# Design review: a minibinder against a PcfJ domain-containing protein

The target is a PcfJ domain-containing protein from Vibrionaceae, and the chain shown may be a single domain of it.

Target sequence: MHDVWSARQIDIRFEAVNPEKTEVPYPKCLADGYGISQIVDFEDLCAEAKEQLHCIAVYHNRIAAGHYAAFRMEYPERMTIGVSINPKKAYSYEVQQIAGYKNAVPSEETRKVVHEWFDACKSIYLSSKP

Starting minibinder, the first working design: MERLLRIAIRLNNVIHEALEVVDDEPREERRRAKRRLRAVERKAFRRFSAVLIAADEGRASDDDFEAEYAIFEAMLAVMRRLLRKYRRRRRRRR

The predicted pose of the binder on its target:
Amino acid sequence: MHDVWSARQIDIRFEAVNPEKTEVPYPKCLADGYGISQIVDFEDLCAEAKEQLHCIAVYHNRIAAGHYAAFRMEYPERMTIGVSINPKKAYSYEVQQIAGYKNAVPSEETRKVVHEWFDACKSIYLSSKP
Amino acid sequence: MERLLRIAIRLNNVIHEALEVVDDEPREERRRAKRRLRAVERKAFRRFSAVLIAADEGRASDDDFEAEYAIFEAMLAVMRRLLRKYRRRRRRRR
């Protein structure tokens, strides 16, 4: 039986130790698609960390500042995707990490789907420029 | 585990601030510094995740948490030193 820490800390502790800007939705970036959607606020970020048993929630301050974004992938594998952002540039995103349950490494098929999603987002951006 | 989470968050915040400060460095130094910062970031993610997994599986002791906390303290100290280094370099250029 797990000690109470692991279950209750995921439900409670992330909120207790990330006090800044926890009530504000994260800045929207990159389009949803390919089974990938953006994690939208601190509560959603903590839920992702709890479900996946990794520490994506430590990125809250970067995400709130617009320097990072986290995404939930449902298909073909359940993954968390972390994207770094340079907000001083018009379009500067980099897929920094892809981590599954208990920090599982993505398959080659999954990496390919993430790459396809990432390219589609850039195509949308380019087609929307005046 | 709360202590460990708190120090992991502090470490992530210091790395973030250092990544911003090193943007002002010449390209070669900037790339080298970012590689070093990202390496620590990956190590921290892996180590924290491993402790969380061990706790979930019922095989983490209080000694394991204390040992891991000490490793995070060391990482944090190194990153704080690096942040101060690049802040001084930036001040000298301004």
């Amino acid at each position: 039986m797990h000690d109470v820490w692991s279950a209750r800390q995921i439900d409670i502790r992330f909120e207790a130790v990330n006090p800044e800007k926890t009530e504000v939705p994260y800045p929207k970036c990159l389009a949803d698609g390919y089974g990938i959607s953006q994690i939208v606020d601190f509560e959603d970020l903590c839920a992702e960390a709890k479900e996946q048993l990794h520490c994506i929630a430590v990125y809250h301050n970067r995400i709130a500042a617009g320097h990072y974004a986290a995404f939930r992938m449902e298909y073909p594998e359940r993954m968390t995707i972390g994207v770094s952002i340079n907000p001083k540039k018009a379009y500067s995103y980099e897929v920094q990490q892809i981590a599954g349950y208990k920090n599982a490494v993505p398959s080659e098929e999954t990496r390919k789907v993430v790459h396809e999603w990432f390219d589609a987002c850039k195509s949308i951006y380019l087609s929307s420029k005046p | 585990m709360e202590r460990l989470l708190r120090i992991a968050i502090r470490l992530n915040n210091v790395i973030h601030e250092a990544l911003e400060v090193v943007d002002d460095e010449p390209r070669e130094e900037r790339r080298r510094a970012k590689r070093r910062l990202r390496a620590v970031e990956r190590k921290a993610f892996r180590r924290f995740s491993a402790v969380l997994i061990a706790a979930d599986e019922g095989r983490a002791s209080d000694d394991d948490f204390e040992a891991e906390y000490a490793i995070f303290e060391a990482m944090l100290a190194v990153m704080r030193r690096l942040l101060r280094k690049y802040r001084r370099r930036r001040r000298r250029r301004r």

Both the structures and the binding outcomes below are computed: each variant was judged by how its interface scored in a predicted structure, not by a measurement.

## D23E/E41D

The first variant lengthened one acid and shortened another, with D23E on binder helix 1 and E41D on helix 2. It scored above the starting design, so both mutations were carried forward.

At position 41, the shorter acid kept everything the longer one had: hydrogen bonds to target Y59 and Q96, packing on Y59 and a salt bridge with target R62. Position 23 had only grazed target K88, and E23 now formed a hydrogen bond to target N86. Nearby, binder R38 no longer sat close to the like-charged R62 and instead paired with target E94, while binder F45 added packing on target A99. The better-matched charge around R38 may have helped, but the two mutations were not separated.

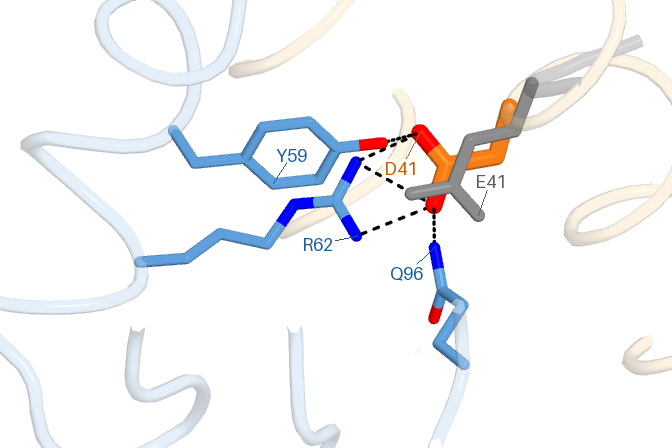
E41D in close-up, with the old side chain in gray, the new one in orange and target residues Y59, R62 and Q96 in blue. Only one of the repeated predictions is pictured each time, with dashes for its possible hydrogen bonds; the text counts only contacts that most of the models share.

## N12A/F45W

This variant trimmed a polar side chain on helix 1 with N12A and exchanged one aromatic for another on helix 2 with F45W. It scored level with the working design, which stayed as it was.

N12 had packed on target V58 and Y59 and made a hydrogen bond to R62. A12 kept the packing, and its backbone made a hydrogen bond to R62. W45 still covered target H54, C55, I56, Y59 and Q97, losing A99 but gaining a hydrogen bond to N103. Binder D41 lost its hydrogen bond to Y59. A large aromatic at 45 probably preserved most of the apolar contact.

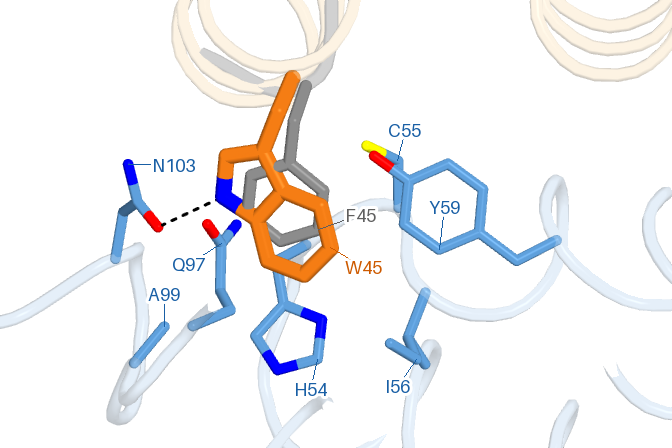
F45W in close-up, with target residues H54, C55, I56, Y59, Q97, A99 and N103.

## A33V/D41E

Both mutations fell on helix 2: A33V added bulk away from the target, and D41E restored the longer acid. The result was a poorer predicted binder than the working design, and neither change was kept.

Position 33 had no steady target contact before or after. E41 made the same contacts as D41, with Y59, Q96 and R62, so the loss does not show at the mutated residues themselves. It shows next door, where R38 lost its salt bridge with target E94 and F45 lost its packing on I56. The longer acid may suit this crowded, charged patch less well, though A33V could have contributed.

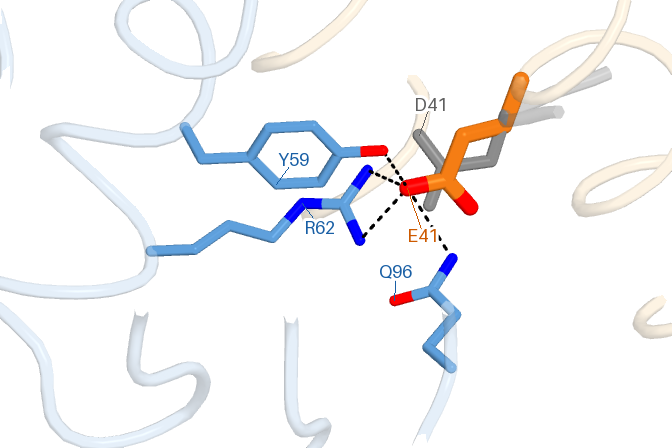
D41E in close-up, with target residues Y59, R62 and Q96.

## F45W/F65L

Tryptophan was tried again at position 45, this time alongside F65L on helix 3. No real change in score followed, and the working design stood.

W45 kept all the packing of F45, on H54, C55, I56, Y59, Q97 and A99 of the target, and added a hydrogen bond to N103. Position 65 had no steady contact with the target in either form. The extra hydrogen bond brought no visible gain, perhaps because the phenylalanine already filled this patch well.

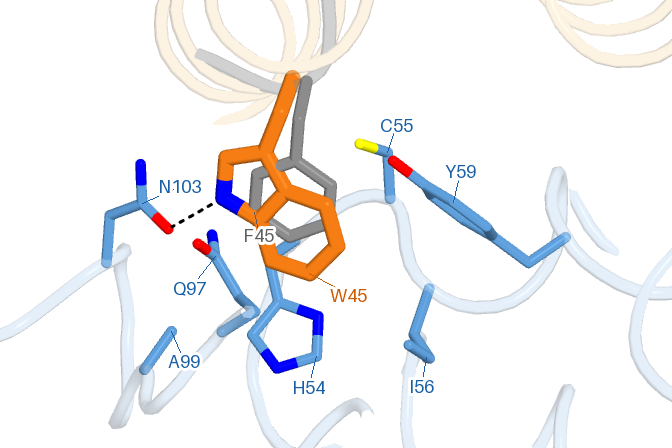
F45W in close-up, with target residues H54, C55, I56, Y59, Q97, A99 and N103.

## L5P/R46Q

L5P put a proline near the start of helix 1, and R46Q removed a positive charge from helix 2. Together they were predicted to bind about as well as the working design, and they were not adopted.

L5 had packed on target F14 and V17; P5 held on to F14 only. Position 46 merely grazed N103 either way. Elsewhere, binder F48 picked up V58, and binder L52 picked up I10 and C55. Those new apolar contacts may have offset the smaller footprint at position 5.

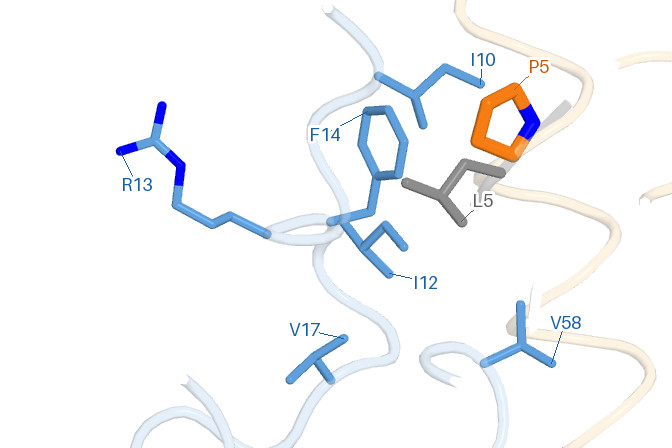
L5P in close-up, with target residues I10, I12, R13, F14, V17 and V58.

## R6A/D56E

One mutation, R6A, cut a long charged side chain on helix 1 back to a methyl group; the other, D56E, lengthened an acid near the end of helix 2. The score hardly moved, and the working design was unchanged.

R6 had packed on target V17, a contact that A6 lost. D56 had packed on L53 and formed a salt bridge with target K102; E56 kept the packing but not the salt bridge. Losing both contacts without a clear penalty suggests that neither is essential, although one mutation could have masked the other.

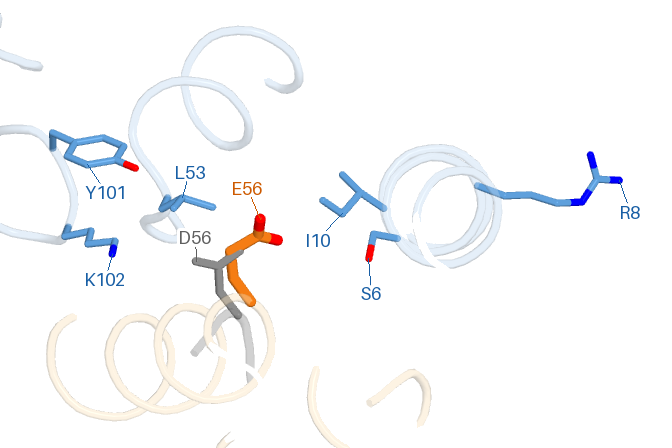
D56E in close-up, with target residues S6, R8, I10, L53, Y101 and K102.

## F45L/E57D

On helix 2, F45L replaced the aromatic with a smaller aliphatic side chain, and E57D shortened an acid. This variant scored below the working design and was set aside.

F45 had spread over H54, C55, I56, Y59, Q97 and A99 of the target, whereas L45 packed on C55 alone. D57 kept the salt bridge with K102 that E57 had made. The lost apolar contact at position 45 is the likelier explanation, since the contact at 57 survived.

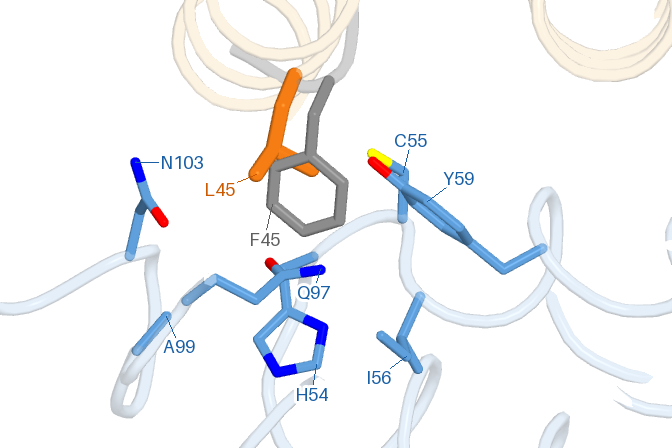
F45L in close-up, with target residues H54, C55, I56, Y59, Q97, A99 and N103.

## E2D/D41Q

E2D shortened an acid at the start of helix 1, and D41Q replaced the helix 2 acid with a neutral amide. The variant scored far below the working design, and both mutations were dropped.

The predicted binder moved to a different placement on the target. Q41 held no steady contact, so the links to Y59, Q96 and R62 all disappeared; binder N12 also let go of Y59 and R62, and binder H16 lost H67. E2 had made only marginal contact with A16 and V17, and D2 made none. Glutamine has no charge with which to pair with R62, which may have weakened the original placement, but the shift makes individual losses hard to weigh.

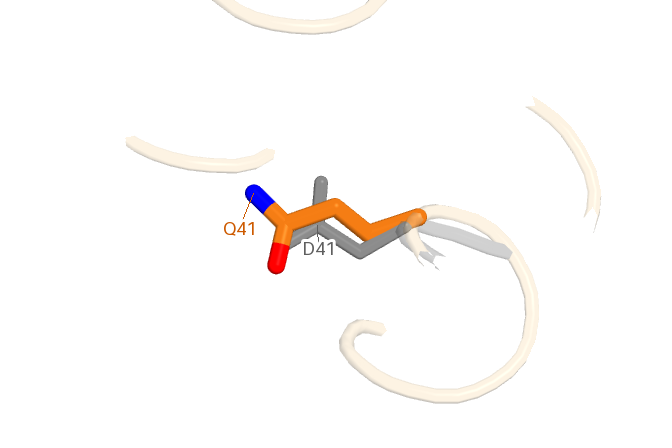
D41Q in close-up, with the old binder laid onto the new pose; no target residue is close enough to be drawn.

## F45M/F48H

Two helix 2 phenylalanines were replaced at once, by a flexible thioether in F45M and by a more polar ring in F48H. The pair made a poorer predicted binder, and the working design was retained.

M45 packed only on target C55, giving up H54, I56, Y59, Q97 and A99. H48 still packed on C55, as F48 had, while binder L52 lost its packing on H54. The reduced apolar coverage at 45 fits the lower score, but the histidine cannot be cleared of blame.

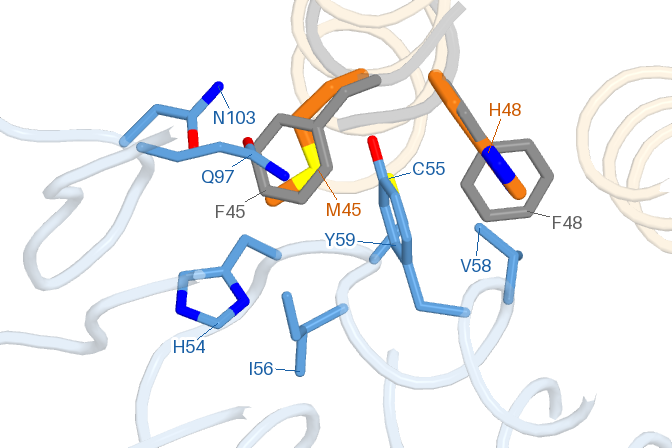
F45M and F48H in close-up, with target residues H54, C55, I56, V58, Y59, Q97 and N103.

## I15T/E20Q

On helix 1, I15T exchanged an aliphatic side chain for a small polar one, and E20Q neutralized an acid. The score stayed where it was, and so did the working design.

Position 15 only skimmed target R62 in both forms. E20 had made a hydrogen bond to target H67 and packed on it; Q20 kept just the packing. Further along, D41 lost its hydrogen bond to and packing on Y59, while N12 gained a backbone hydrogen bond to R62 and R38 packed on Q96. A negative charge at 20 does not appear to be needed, with the caution that I15T came along too.

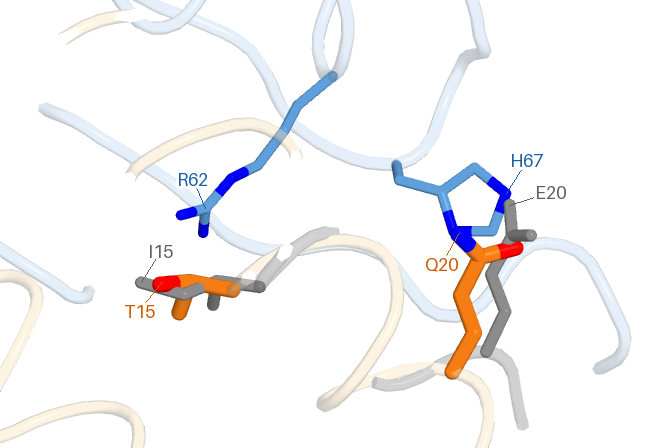
E20Q and I15T in close-up, with target residues R62 and H67.

## F48L/L52I

F48L replaced an aromatic with a smaller aliphatic side chain, and L52I changed the branching of another apolar residue one turn further along helix 2. This was a better predicted binder than the working design, and both mutations were carried forward.

L48 kept the packing on target C55. L52 had packed on I12 and H54; I52 kept I12, lost H54 and gained L53 and C55. The improvement may reflect a closer apolar fit around position 52, but the variant does not show how much each mutation contributed.

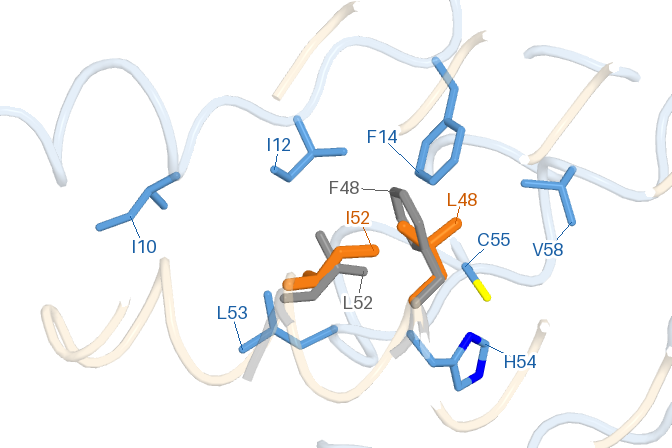
L52I and F48L in close-up, with target residues I10, I12, F14, L53, H54, C55 and V58.

## E20K/A60P

E20K reversed the charge at position 20 on helix 1, and A60P placed a proline in a binder loop. Measured against the new working design, the score was about even, and neither mutation was adopted.

K20 still packed on target H67 but lost the hydrogen bond that E20 had made. Position 60 had no steady target contact before or after. Even a full charge reversal cost little here, which suggests that position 20 adds little to the predicted binding.

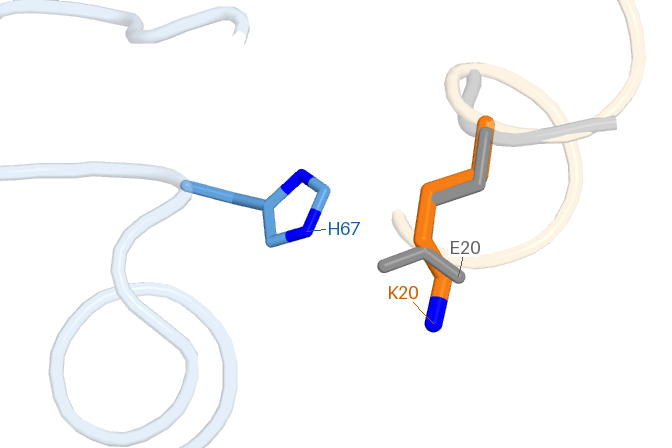
E20K in close-up, with target residue H67.

## E20D/A55I

E20D shortened the same helix 1 acid, while A55I enlarged a small residue on helix 2. The variant matched the working design without surpassing it, and was not carried forward.

D20 gave up H67 altogether and formed a salt bridge with target K88 instead. Position 55 changed from a glancing touch on I10 to one on W5. One polar contact seems to have replaced another, with no clear net effect.

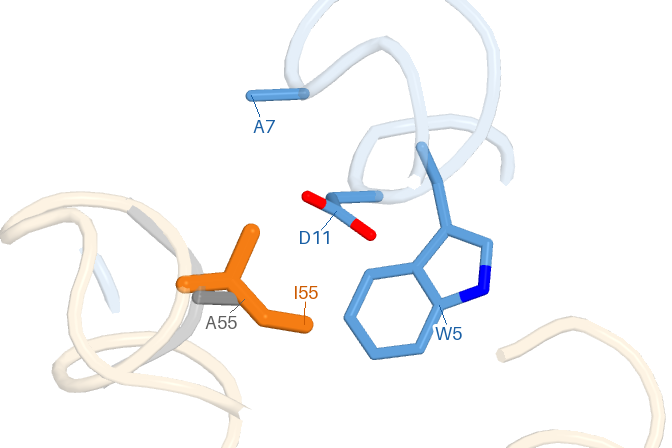
A55I in close-up, with target residues W5, A7 and D11.

## L5F/F45V

L5F enlarged an apolar residue on helix 1, and F45V shrank the helix 2 aromatic to a short branched side chain. It scored below the working design, which remained in place.

F45, which by now also packed on target N103, gave way to a valine that reached only C55 and Y59. F5 packed on R13 rather than on F14 and V17. D41 lost its packing on Y59, S49 lost H54, and binder D62 came close to the like-charged target D3. Less apolar surface at 45 is a plausible cause, but the changes around position 5 may matter as well.

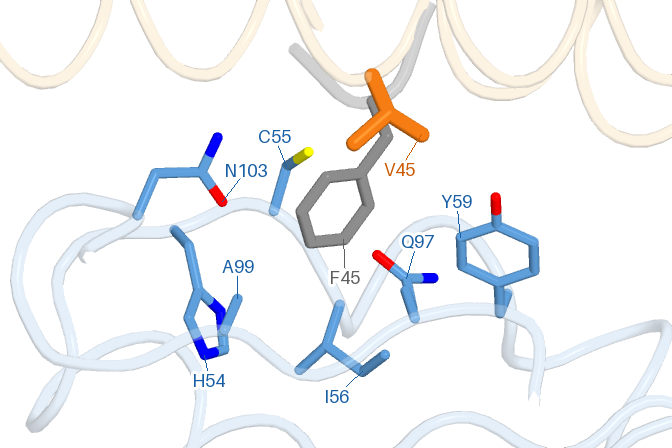
F45V in close-up, with target residues H54, C55, I56, Y59, Q97, A99 and N103.

## E23Y/S49N

E23Y replaced a helix 1 acid with an aromatic, and S49N lengthened a polar side chain on helix 2. Neither a gain nor a loss was evident, so the working design did not change.

Y23 traded the hydrogen bond to N86 for packing on N86, P87 and K88. N49 kept the packing on H54 and N103 and the hydrogen bond to the backbone of C55, and added a hydrogen bond to N103. Other effects were mixed: K34 paired with E94 and R38 made a hydrogen bond to S84, but R30 came near the like-charged K89 and F45 lost H54. These may have cancelled out.

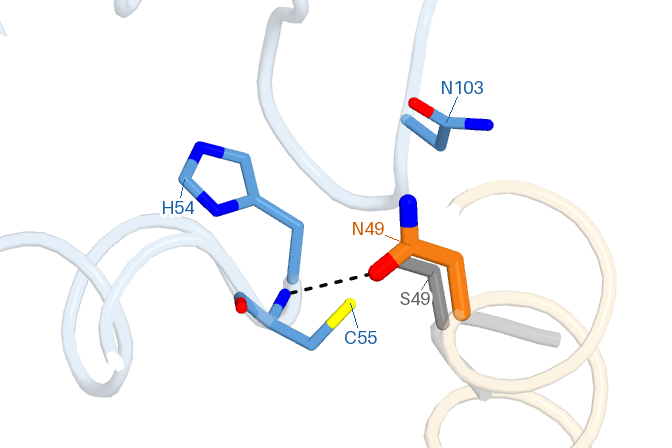
S49N in close-up, with target residues H54, C55 and N103.

## N12F/A60Y

N12F put a large aromatic on helix 1, and A60Y put another in the binder loop. The variant ranked alongside the working design, and neither mutation was taken up.

F12 packed on target V58 and Y59, as N12 had, and its backbone made a hydrogen bond to R62 in place of the earlier one. Y60 found no steady target contact. Binder I9 lost V58 and F45 lost A99, so the added bulk brought no wider contact overall.

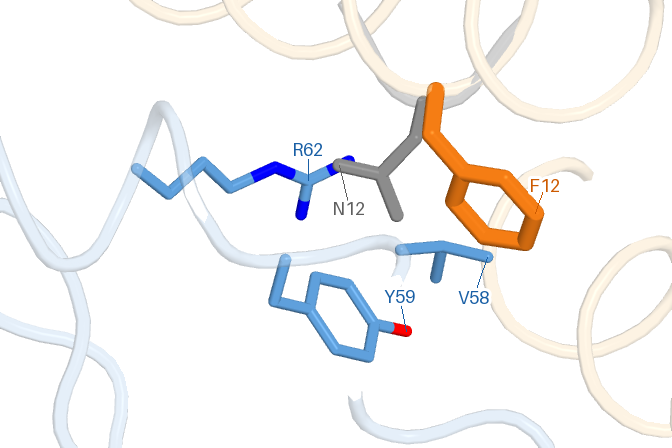
N12F in close-up, with target residues V58, Y59 and R62.

## The best design

The best design carries D23E, E41D, F48L and L52I, and is a better predicted binder than the starting design.

Best design sequence: MERLLRIAIRLNNVIHEALEVVEDEPREERRRAKRRLRAVDRKAFRRLSAVIIAADEGRASDDDFEAEYAIFEAMLAVMRRLLRKYRRRRRRRR

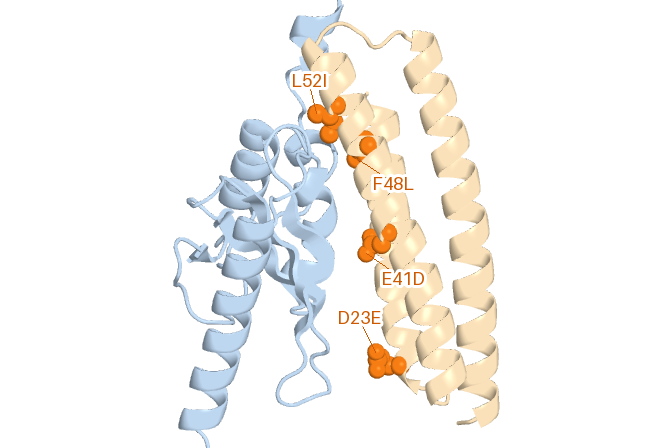
The whole complex, with the target in pale blue, the binder in pale orange and the side chains that differ from the start as orange spheres.

## What this target wants from a binder

The predictions favor a large aromatic at binder position 45, over the target patch formed by H54, C55, I56, Y59, Q97, A99 and N103. Phenylalanine and tryptophan performed alike, while leucine, methionine and valine each came with a lower score and less contact. All three had a partner mutation, but the pattern is consistent.

At position 41, facing Y59, Q96 and R62, they favor an acid, with aspartate ahead of glutamate. Neutral glutamine accompanied the largest drop. Partner mutations were present each time, so the preference is well supported rather than isolated.

Positions 48 and 52 favor aliphatic side chains near I12, L53 and C55. Leucine at 48 and isoleucine at 52 improved the score as a pair, and their separate shares are unknown.

Other positions look tolerant. At 12, alanine and phenylalanine both kept the packing on V58 and Y59 and scored like asparagine. At 20, glutamine, lysine and aspartate all scored like glutamate. At 23, glutamate came in with an improvement, yet tyrosine did as well. Asparagine matched serine at 49, and glutamate matched aspartate at 56 despite losing the salt bridge with K102.

The main things to avoid are shrinking the aromatic at 45 and removing the negative charge at 41. An added polar contact at the edge is no assurance of a better score: several variants gained one and stood still.